# Nanobody variants against bis(5'-nucleosyl)-tetraphosphatase

The target is bis(5'-nucleosyl)-tetraphosphatase [asymmetrical] from Bacillota.

Target sequence: MLHEKSCGAIVYRKFHGNTEILLIKHINSGHWSFPKGHVEKGETEVETARREIMEETSIDVIIDPTFRETVTYSPKKDTIKVVVYFLAKAKNVDFVPQEDEIAEIRWVDISYAANILSYENDRTIVSKAKTAIKEAI

Starting nanobody, numbered sequentially along the chain: QLQLVESGGGLVQAGGSLRLSCTASGRANAYGWFRQGPGKEREFVALIVWNSGSTYYADSVKGRFTISRDNAKNTLYLQMNSLKSEDTAVYYCAAFDSVVNSDEFEEYWGKGTRVTVSS

The two are predicted to dock like this:
Amino acid sequence: MLHEKSCGAIVYRKFHGNTEILLIKHINSGHWSFPKGHVEKGETEVETARREIMEETSIDVIIDPTFRETVTYSPKKDTIKVVVYFLAKAKNVDFVPQEDEIAEIRWVDISYAANILSYENDRTIVSKAKTAIKEAI
Amino acid sequence: QLQLVESGGGLVQAGGSLRLSCTASGRANAYGWFRQGPGKEREFVALIVWNSGSTYYADSVKGRFTISRDNAKNTLYLQMNSLKSEDTAVYYCAAFDSVVNSDEFEEYWGKGTRVTVSS
Repeated sequence: MLHEKSCGAIVYRKFHGNTEILLIKHINSGHWSFPKGHVEKGETEVETARREIMEETSIDVIIDPTFRETVTYSPKKDTIKVVVYFLAKAKNVDFVPQEDEIAEIRWVDISYAANILSYENDRTIVSKAKTAIKEAI
Repeated sequence: QLQLVESGGGLVQAGGSLRLSCTASGRANAYGWFRQGPGKEREFVALIVWNSGSTYYADSVKGRFTISRDNAKNTLYLQMNSLKSEDTAVYYCAAFDSVVNSDEFEEYWGKGTRVTVSS
């Protein structure tokens, strides 16, 4: 059994009294999800998330490690993948998509995110993130 | 240090059915069934994800085998229908868990239960 681990975050900002989150569309799959990527040898989960968000989107963030949600699935036969998602506040807003990997990036009102996200597990996570963001105020 | 104990193996005629059980001493991210036929490498059969209940199957068993769980008993099942001689193997229960703040995973394996399908 092969094992893969990725880390990422629900990256948010406040815009005109609303909360927006950062969603990415992958070139190869056409699927919408949160920014994430594989853990490198010796990296912590927070280090991975911050690095991958910067690489994929050029957005720097402040990670809240107390919000930690996991998704487990099998992307192909004989492989188990675990994704760890944190909550992260954006430090800047102007994204640049990583060439050859990311087809599109959007700031999306969090109330609409479930309509755009391709995976049911991500829809559950965004609901939890919405609650966590309200309580942090 | 999760412990897994399989049961339910035995002799069955081709076309028949058998249900395997696996009792786990704790929780993991995912659980699966694997098998090893005589002189063959161990191969994937089925997987179930703890939180979502999502299931995955090898092509050779899809439509014939069903993985399920009873969360209250920490028990994993494999219902095997329409058995063929090529299903003859030792069947292993396995559990897979990611290590927090690490790129490492832990794998836990049972000792196996033998299934023999006669023609």

All structures and outcomes here are computed predictions, untested by experiment.

## 1. Positions 47 and 102

Changing the binder's leucine 47 to asparagine and serine 102 to threonine is expected to reduce affinity sharply relative to the parent, the best design so far. In the parent, Leu47 rests against target Ile80, and the Ser102 backbone hydrogen-bonds to target Lys5. The variant has no reliable placement. A polar amide may suit Ile80 poorly, but neither replacement is tested alone.

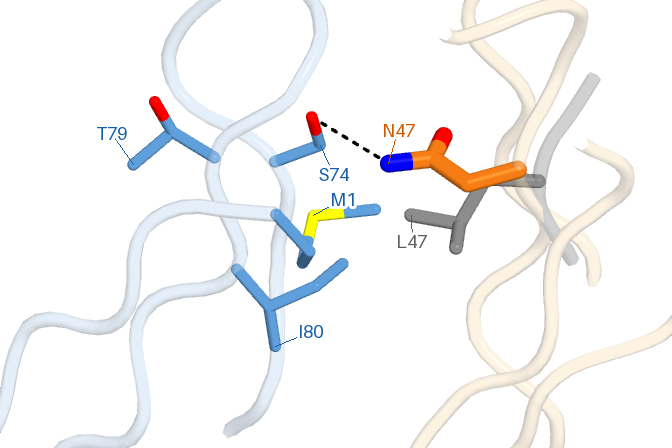
Leucine 47 to asparagine near target Met1, Ser74 and Ile80, with the old side chain gray, the new one orange and target residues blue. The close-ups each come from a single predicted structure, whose polar contacts are dashed; a bond that most other predictions lack is treated as absent in the text.

## 2. Positions 100 and 101

With valine 100 to aspartate and asparagine 101 to leucine, both in the binder's CDR3 loop, the modelled interaction gets weaker. The parent's Val100 lies against target Arg68, and its Asn101 backbone bonds to target Glu45. Aspartate could in principle pair with arginine, but the variant's pose is too uncertain to show this.

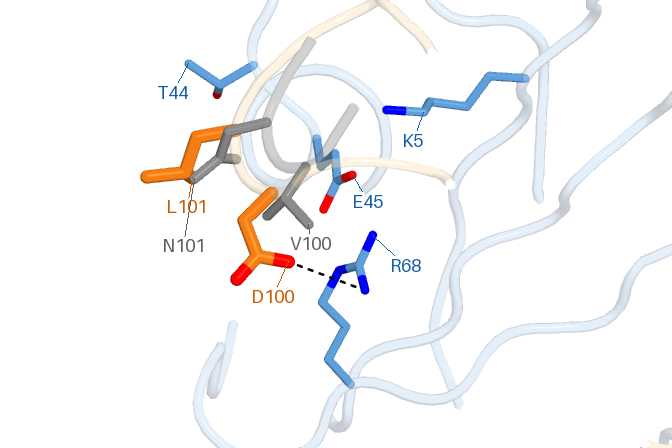
Asparagine 101 to leucine and valine 100 to aspartate, beside target Thr44, Glu45 and Arg68.

## 3. Positions 29, 98, 99 and 102

This variant takes asparagine 29 to threonine, serine 98 to tyrosine, valine 99 to tyrosine and serine 102 to tryptophan, and the modelled interaction gets much weaker. Binder Asn29 and Ser98 originally touch target Thr72 and Val82 respectively, while the backbones at 99 and 102 bond to target Lys5. No dependable pose emerges, possibly because three large aromatics crowd this stretch of CDR3.

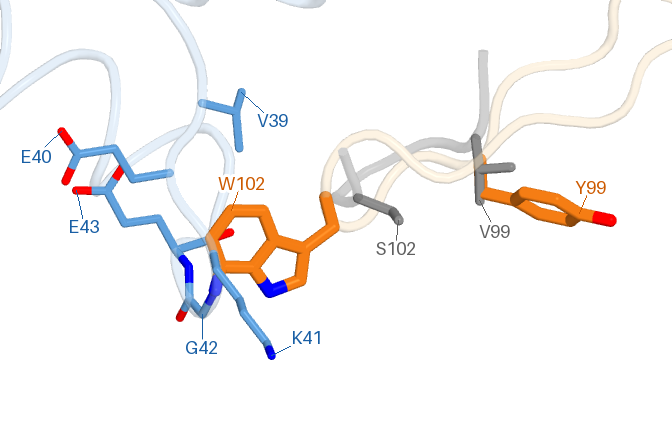
Serine 102 to tryptophan and valine 99 to tyrosine, with target Val39 through Glu43.

## 4. Positions 49, 98, 100 and 101

Together, valine 49 to isoleucine, serine 98 to glutamate, valine 100 to proline and asparagine 101 to aspartate are expected to reduce affinity greatly. The parent's residues meet target Thr72, Val82, Arg68 and Glu45 respectively, and their successors cannot be placed with confidence. Proline may distort the loop, or glutamate may sit badly against nonpolar Val82.

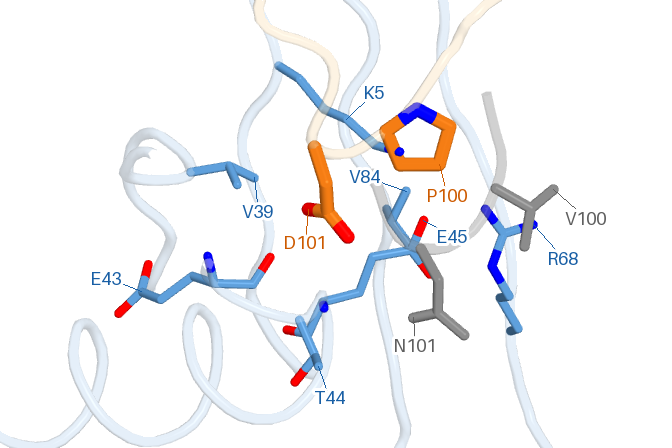
Asparagine 101 to aspartate and valine 100 to proline, laid onto the parent's pose near target Thr44, Glu45 and Arg68.

## 5. Positions 29, 49, 98 and 102

The replacements are asparagine 29 to glutamine, valine 49 to isoleucine, serine 98 to glutamate and serine 102 to threonine. The modelled interaction gets far weaker. In the parent, Asn29 and Val49 both touch target Thr72, but the variant's contacts are unresolved. The least conservative change is the charge at 98, beside target Val82, which makes it a plausible but unproven cause.

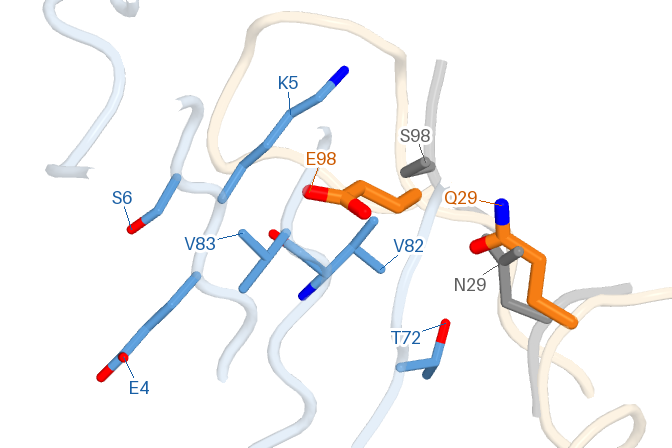
Serine 98 to glutamate and asparagine 29 to glutamine, overlaid on the parent's pose with target Lys5, Thr72 and Val82.

## 6. Positions 29, 96, 102 and 107

Changing asparagine 29 to isoleucine, phenylalanine 96 to tyrosine, serine 102 to lysine and glutamate 107 to alanine is expected to reduce affinity steeply. The parent's Phe96 sits among target Met1, His3 and Ile80, and its Glu107 hydrogen-bonds to His3. Alanine cannot make a side-chain hydrogen bond, and lysine may be repelled by target Lys5. Without a trustworthy pose, both explanations are conjecture.

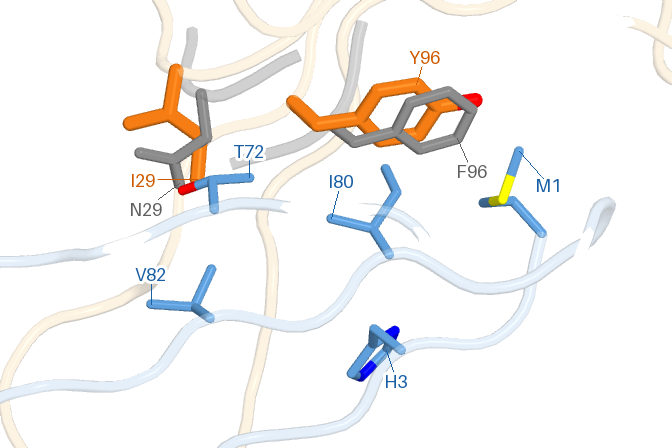
Phenylalanine 96 to tyrosine and asparagine 29 to isoleucine, near target Met1, His3, Thr72 and Ile80.

## 7. Positions 47 and 105

After leucine 47 to isoleucine and phenylalanine 105 to threonine, the modelled interaction gets much weaker. Binder Leu47 normally meets target Ile80, while Phe105 spreads across target His3, Glu4, Lys5 and Val82. The variant finds no convincing pose, and threonine is probably too small to cover the strand surface under that ring.

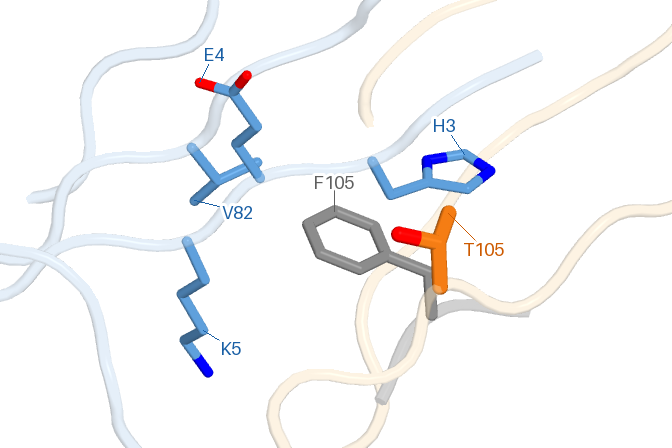
Phenylalanine 105 to threonine, laid onto the parent's pose against target His3, Glu4, Lys5 and Val82.

## 8. Positions 101 and 103

Taking asparagine 101 to aspartate and aspartate 103 to arginine is expected to enhance affinity greatly, and this variant becomes the parent. Binder Asp101 keeps its backbone hydrogen bond to target Glu45, adds a bond to that residue's backbone and lies against target Thr44. Glu45 is helical, and a carboxylate suits an exposed amide at the start of a helix, which may outweigh the closeness of two negative charges.

Binder Arg103 retains the contact with target Val39 and extends to Lys41. Elsewhere, binder Ser98 gains contact with target Lys5, while Val100 eases away from target Arg68. The two replacements arrive together, so neither can take the credit alone.

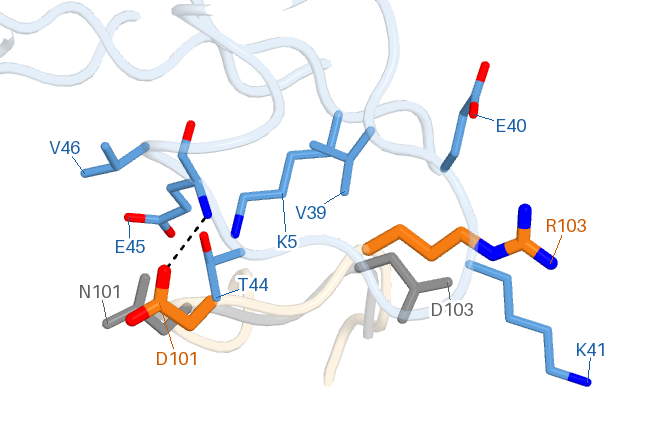
Asparagine 101 to aspartate and aspartate 103 to arginine, with target Val39, Lys41, Thr44 and Glu45.

## 9. Positions 96 and 103

With phenylalanine 96 to leucine and arginine 103 to tyrosine, the modelled interaction gets far weaker. Leu96 still touches target His3 and Ile80 but no longer reaches Met1. Tyr103 adds target Glu40 to its neighbours, and binder Ser98 gains a hydrogen bond to target Lys5, while Asp101 loses its bond to the target's Glu45 backbone. The lost contacts, or the missing positive charge near target Glu40, may matter more than the gains.

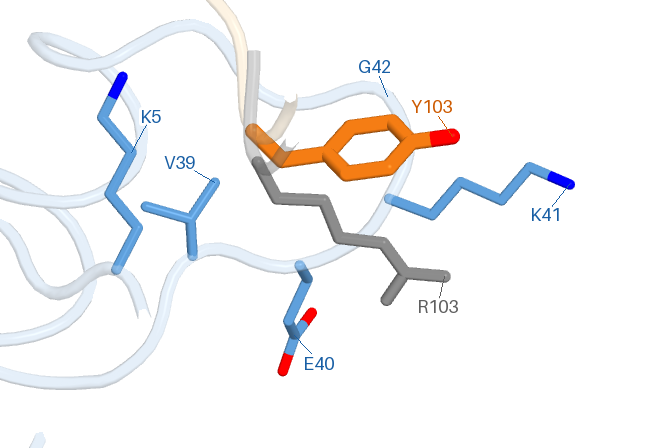
Arginine 103 to tyrosine beside target Val39, Glu40 and Lys41.

## 10. Positions 56, 101, 103 and 105

Combining tyrosine 56 to phenylalanine, aspartate 101 to threonine, arginine 103 to lysine and phenylalanine 105 to glutamate is expected to reduce affinity severely. The parent's Tyr56 bonds to the backbone of target Ser74, presumably through the hydroxyl that phenylalanine lacks. Glutamate at 105 would also put a negative charge near target Glu4. Either could contribute, though the variant's placement is uncertain.

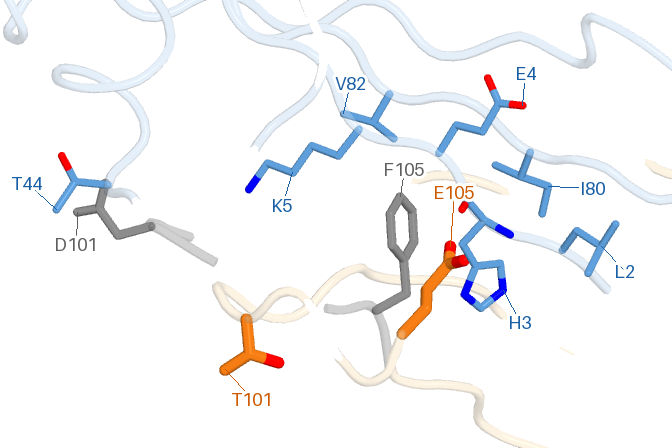
Phenylalanine 105 to glutamate and aspartate 101 to threonine, overlaid on the parent's pose near target His3, Glu4, Lys5 and Thr44.

## 11. Positions 51, 100, 102 and 105

This variant carries asparagine 51 to leucine, valine 100 to proline, serine 102 to glutamate and phenylalanine 105 to methionine, and its modelled interaction gets much weaker. The parent's Asn51 and Val100 only graze the target, whereas Ser102 and Phe105 both engage target Lys5. No reliable new contacts can be read. Constraining the loop with proline or removing the flat ring may be responsible.

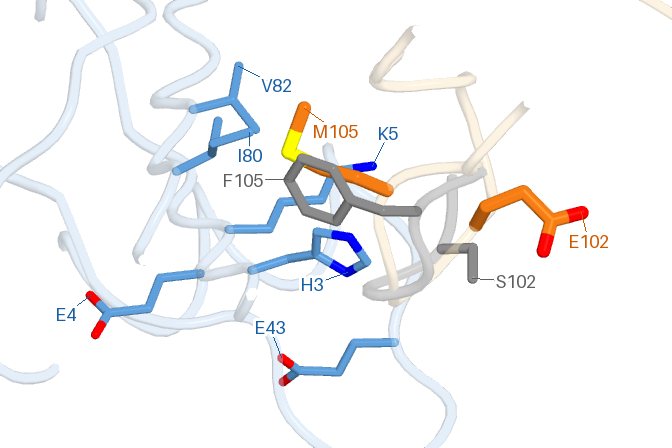
Phenylalanine 105 to methionine and serine 102 to glutamate, with target His3, Lys5, Glu43 and Val82.

## 12. Positions 101 and 105

Returning aspartate 101 to asparagine while changing phenylalanine 105 to leucine is expected to reduce affinity. Leu105 holds target His3 and Val82 but gives up Glu4 and Lys5. Asn101 still bonds to the backbone of target Glu45, although its own backbone bond is gone, and binder Arg103 leaves target Lys41. New hydrogen bonds from binder Asn29 to target Thr70, and from Ser98 to target Lys5 and Arg68, apparently do not compensate.

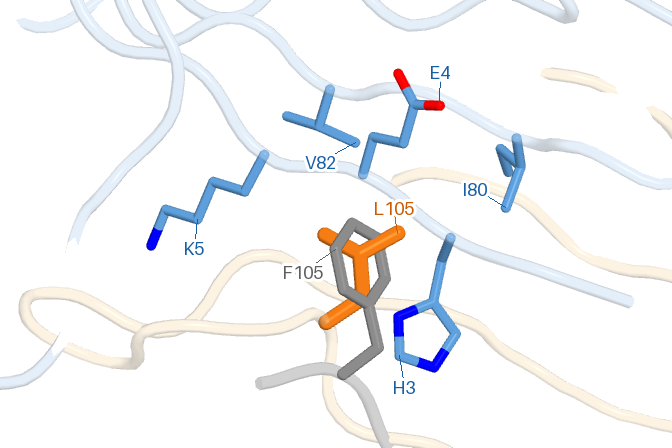
Phenylalanine 105 to leucine near target His3, Glu4, Lys5 and Val82.

## 13. Positions 96 and 101

On changing phenylalanine 96 to serine and aspartate 101 to arginine, the modelled interaction gets far weaker. The variant lacks a credible pose. Serine probably leaves a gap beside target Met1, His3 and Ile80, and arginine's side chain cannot accept a hydrogen bond from the target's Glu45 backbone.

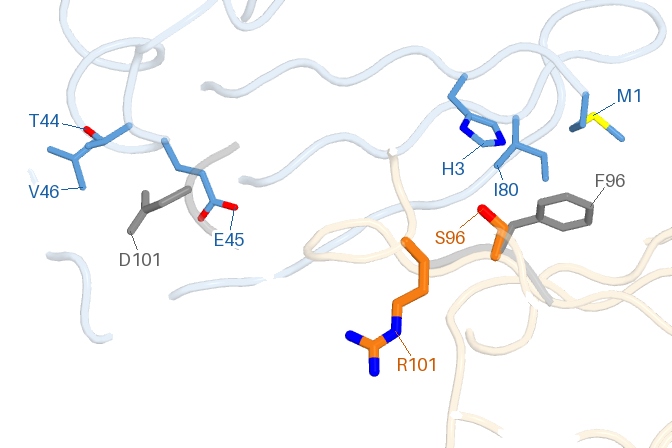
Aspartate 101 to arginine and phenylalanine 96 to serine, laid onto the parent's pose with target Met1, His3, Glu45 and Ile80.

## 14. Positions 49, 51, 100 and 102

Valine 49 to isoleucine, asparagine 51 to glutamine, valine 100 to leucine and serine 102 to threonine are together expected to enhance affinity, and all four pass into the new parent. In CDR2, Ile49 reaches target Tyr73 as well as Thr72, and Gln51 bonds to the backbone of target Thr70, a residue that asparagine only brushes. In CDR3, Leu100 restores packing against target Arg68, and Thr102 preserves the backbone bond to target Lys5.

Each side chain grows by one carbon, which may close small gaps without changing the chemistry. Ile49 and Thr102 also appear in earlier, weaker variants, suggesting that their companions there are the problem.

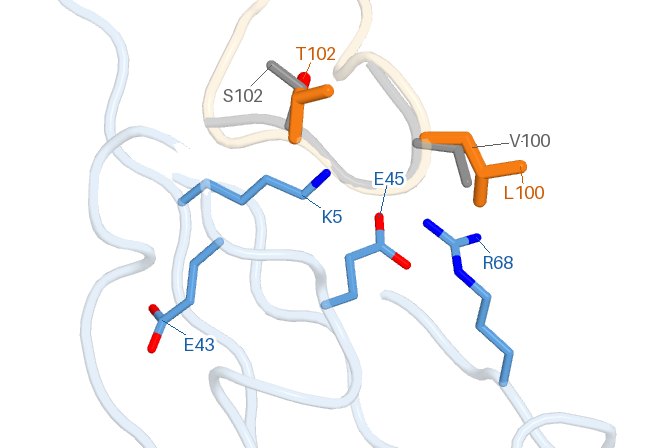
Serine 102 to threonine and valine 100 to leucine, beside target Lys5, Glu43, Glu45 and Arg68.

## 15. Positions 47 and 101

With leucine 47 to phenylalanine and aspartate 101 to arginine, the modelled interaction gets much weaker. The parent's residues meet target Ile80 and the Thr44–Glu45 segment, and the variant cannot be positioned reliably. The ring may crowd Ile80. Both Arg101 variants fare badly, hinting that backbone hydrogen bonding matters more here than offering Glu45 an opposite charge.

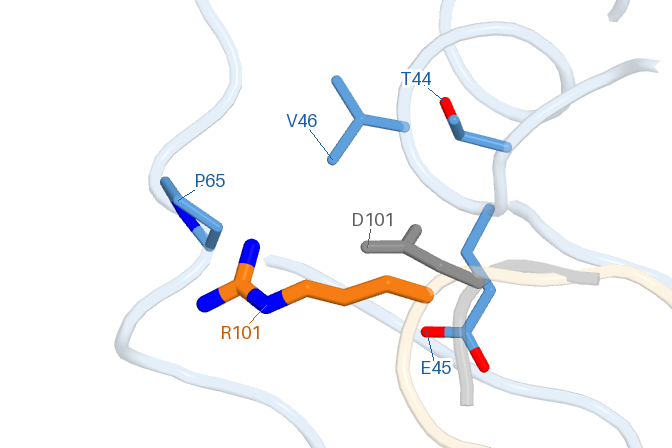
Aspartate 101 to arginine near target Thr44, Glu45 and Val46.

## What the predictions favor

The best design overall is variant 14: QLQLVESGGGLVQAGGSLRLSCTASGRANAYGWFRQGPGKEREFVALIIWQSGSTYYADSVKGRFTISRDNAKNTLYLQMNSLKSEDTAVYYCAAFDSVLDTREFEEYWGKGTRVTVSS

It carries Ile49, Gln51, Leu100, Asp101, Thr102 and Arg103. Its modelled interaction is much stronger than the starting nanobody's, and the interface is predicted with moderate confidence.

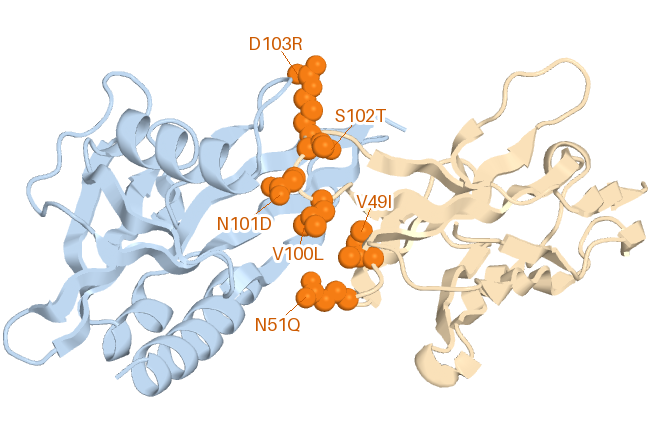
The whole final complex, with the target pale blue, the binder pale orange and side chains that differ from the start as orange spheres.

The predictions favor phenylalanines at binder positions 96 and 105, covering the target's N-terminal residues, Ile80 and Val82. Around them, binder Phe34 and Phe44 meet target Met1, Leu47 meets target Ile80, and Tyr56 and Glu107 hydrogen-bond to target Ser74 and His3 respectively. The CDR3 backbone at 99 and 102 holds target Lys5, with small hydroxyl side chains preferred at 98 and 102.

Aspartate at 101 and arginine at 103 are favored as a pair, facing target Val39 through Glu45. Slightly longer side chains help as a group: aliphatic at 49 and 100, an amide at 51 and threonine at 102.

The predictions discourage replacing Leu47, Phe96 or Phe105, placing bulky or charged residues at 98 or 102, and using proline at 100 or arginine at 101. Every variant combines replacements, so these single-position preferences remain inferences.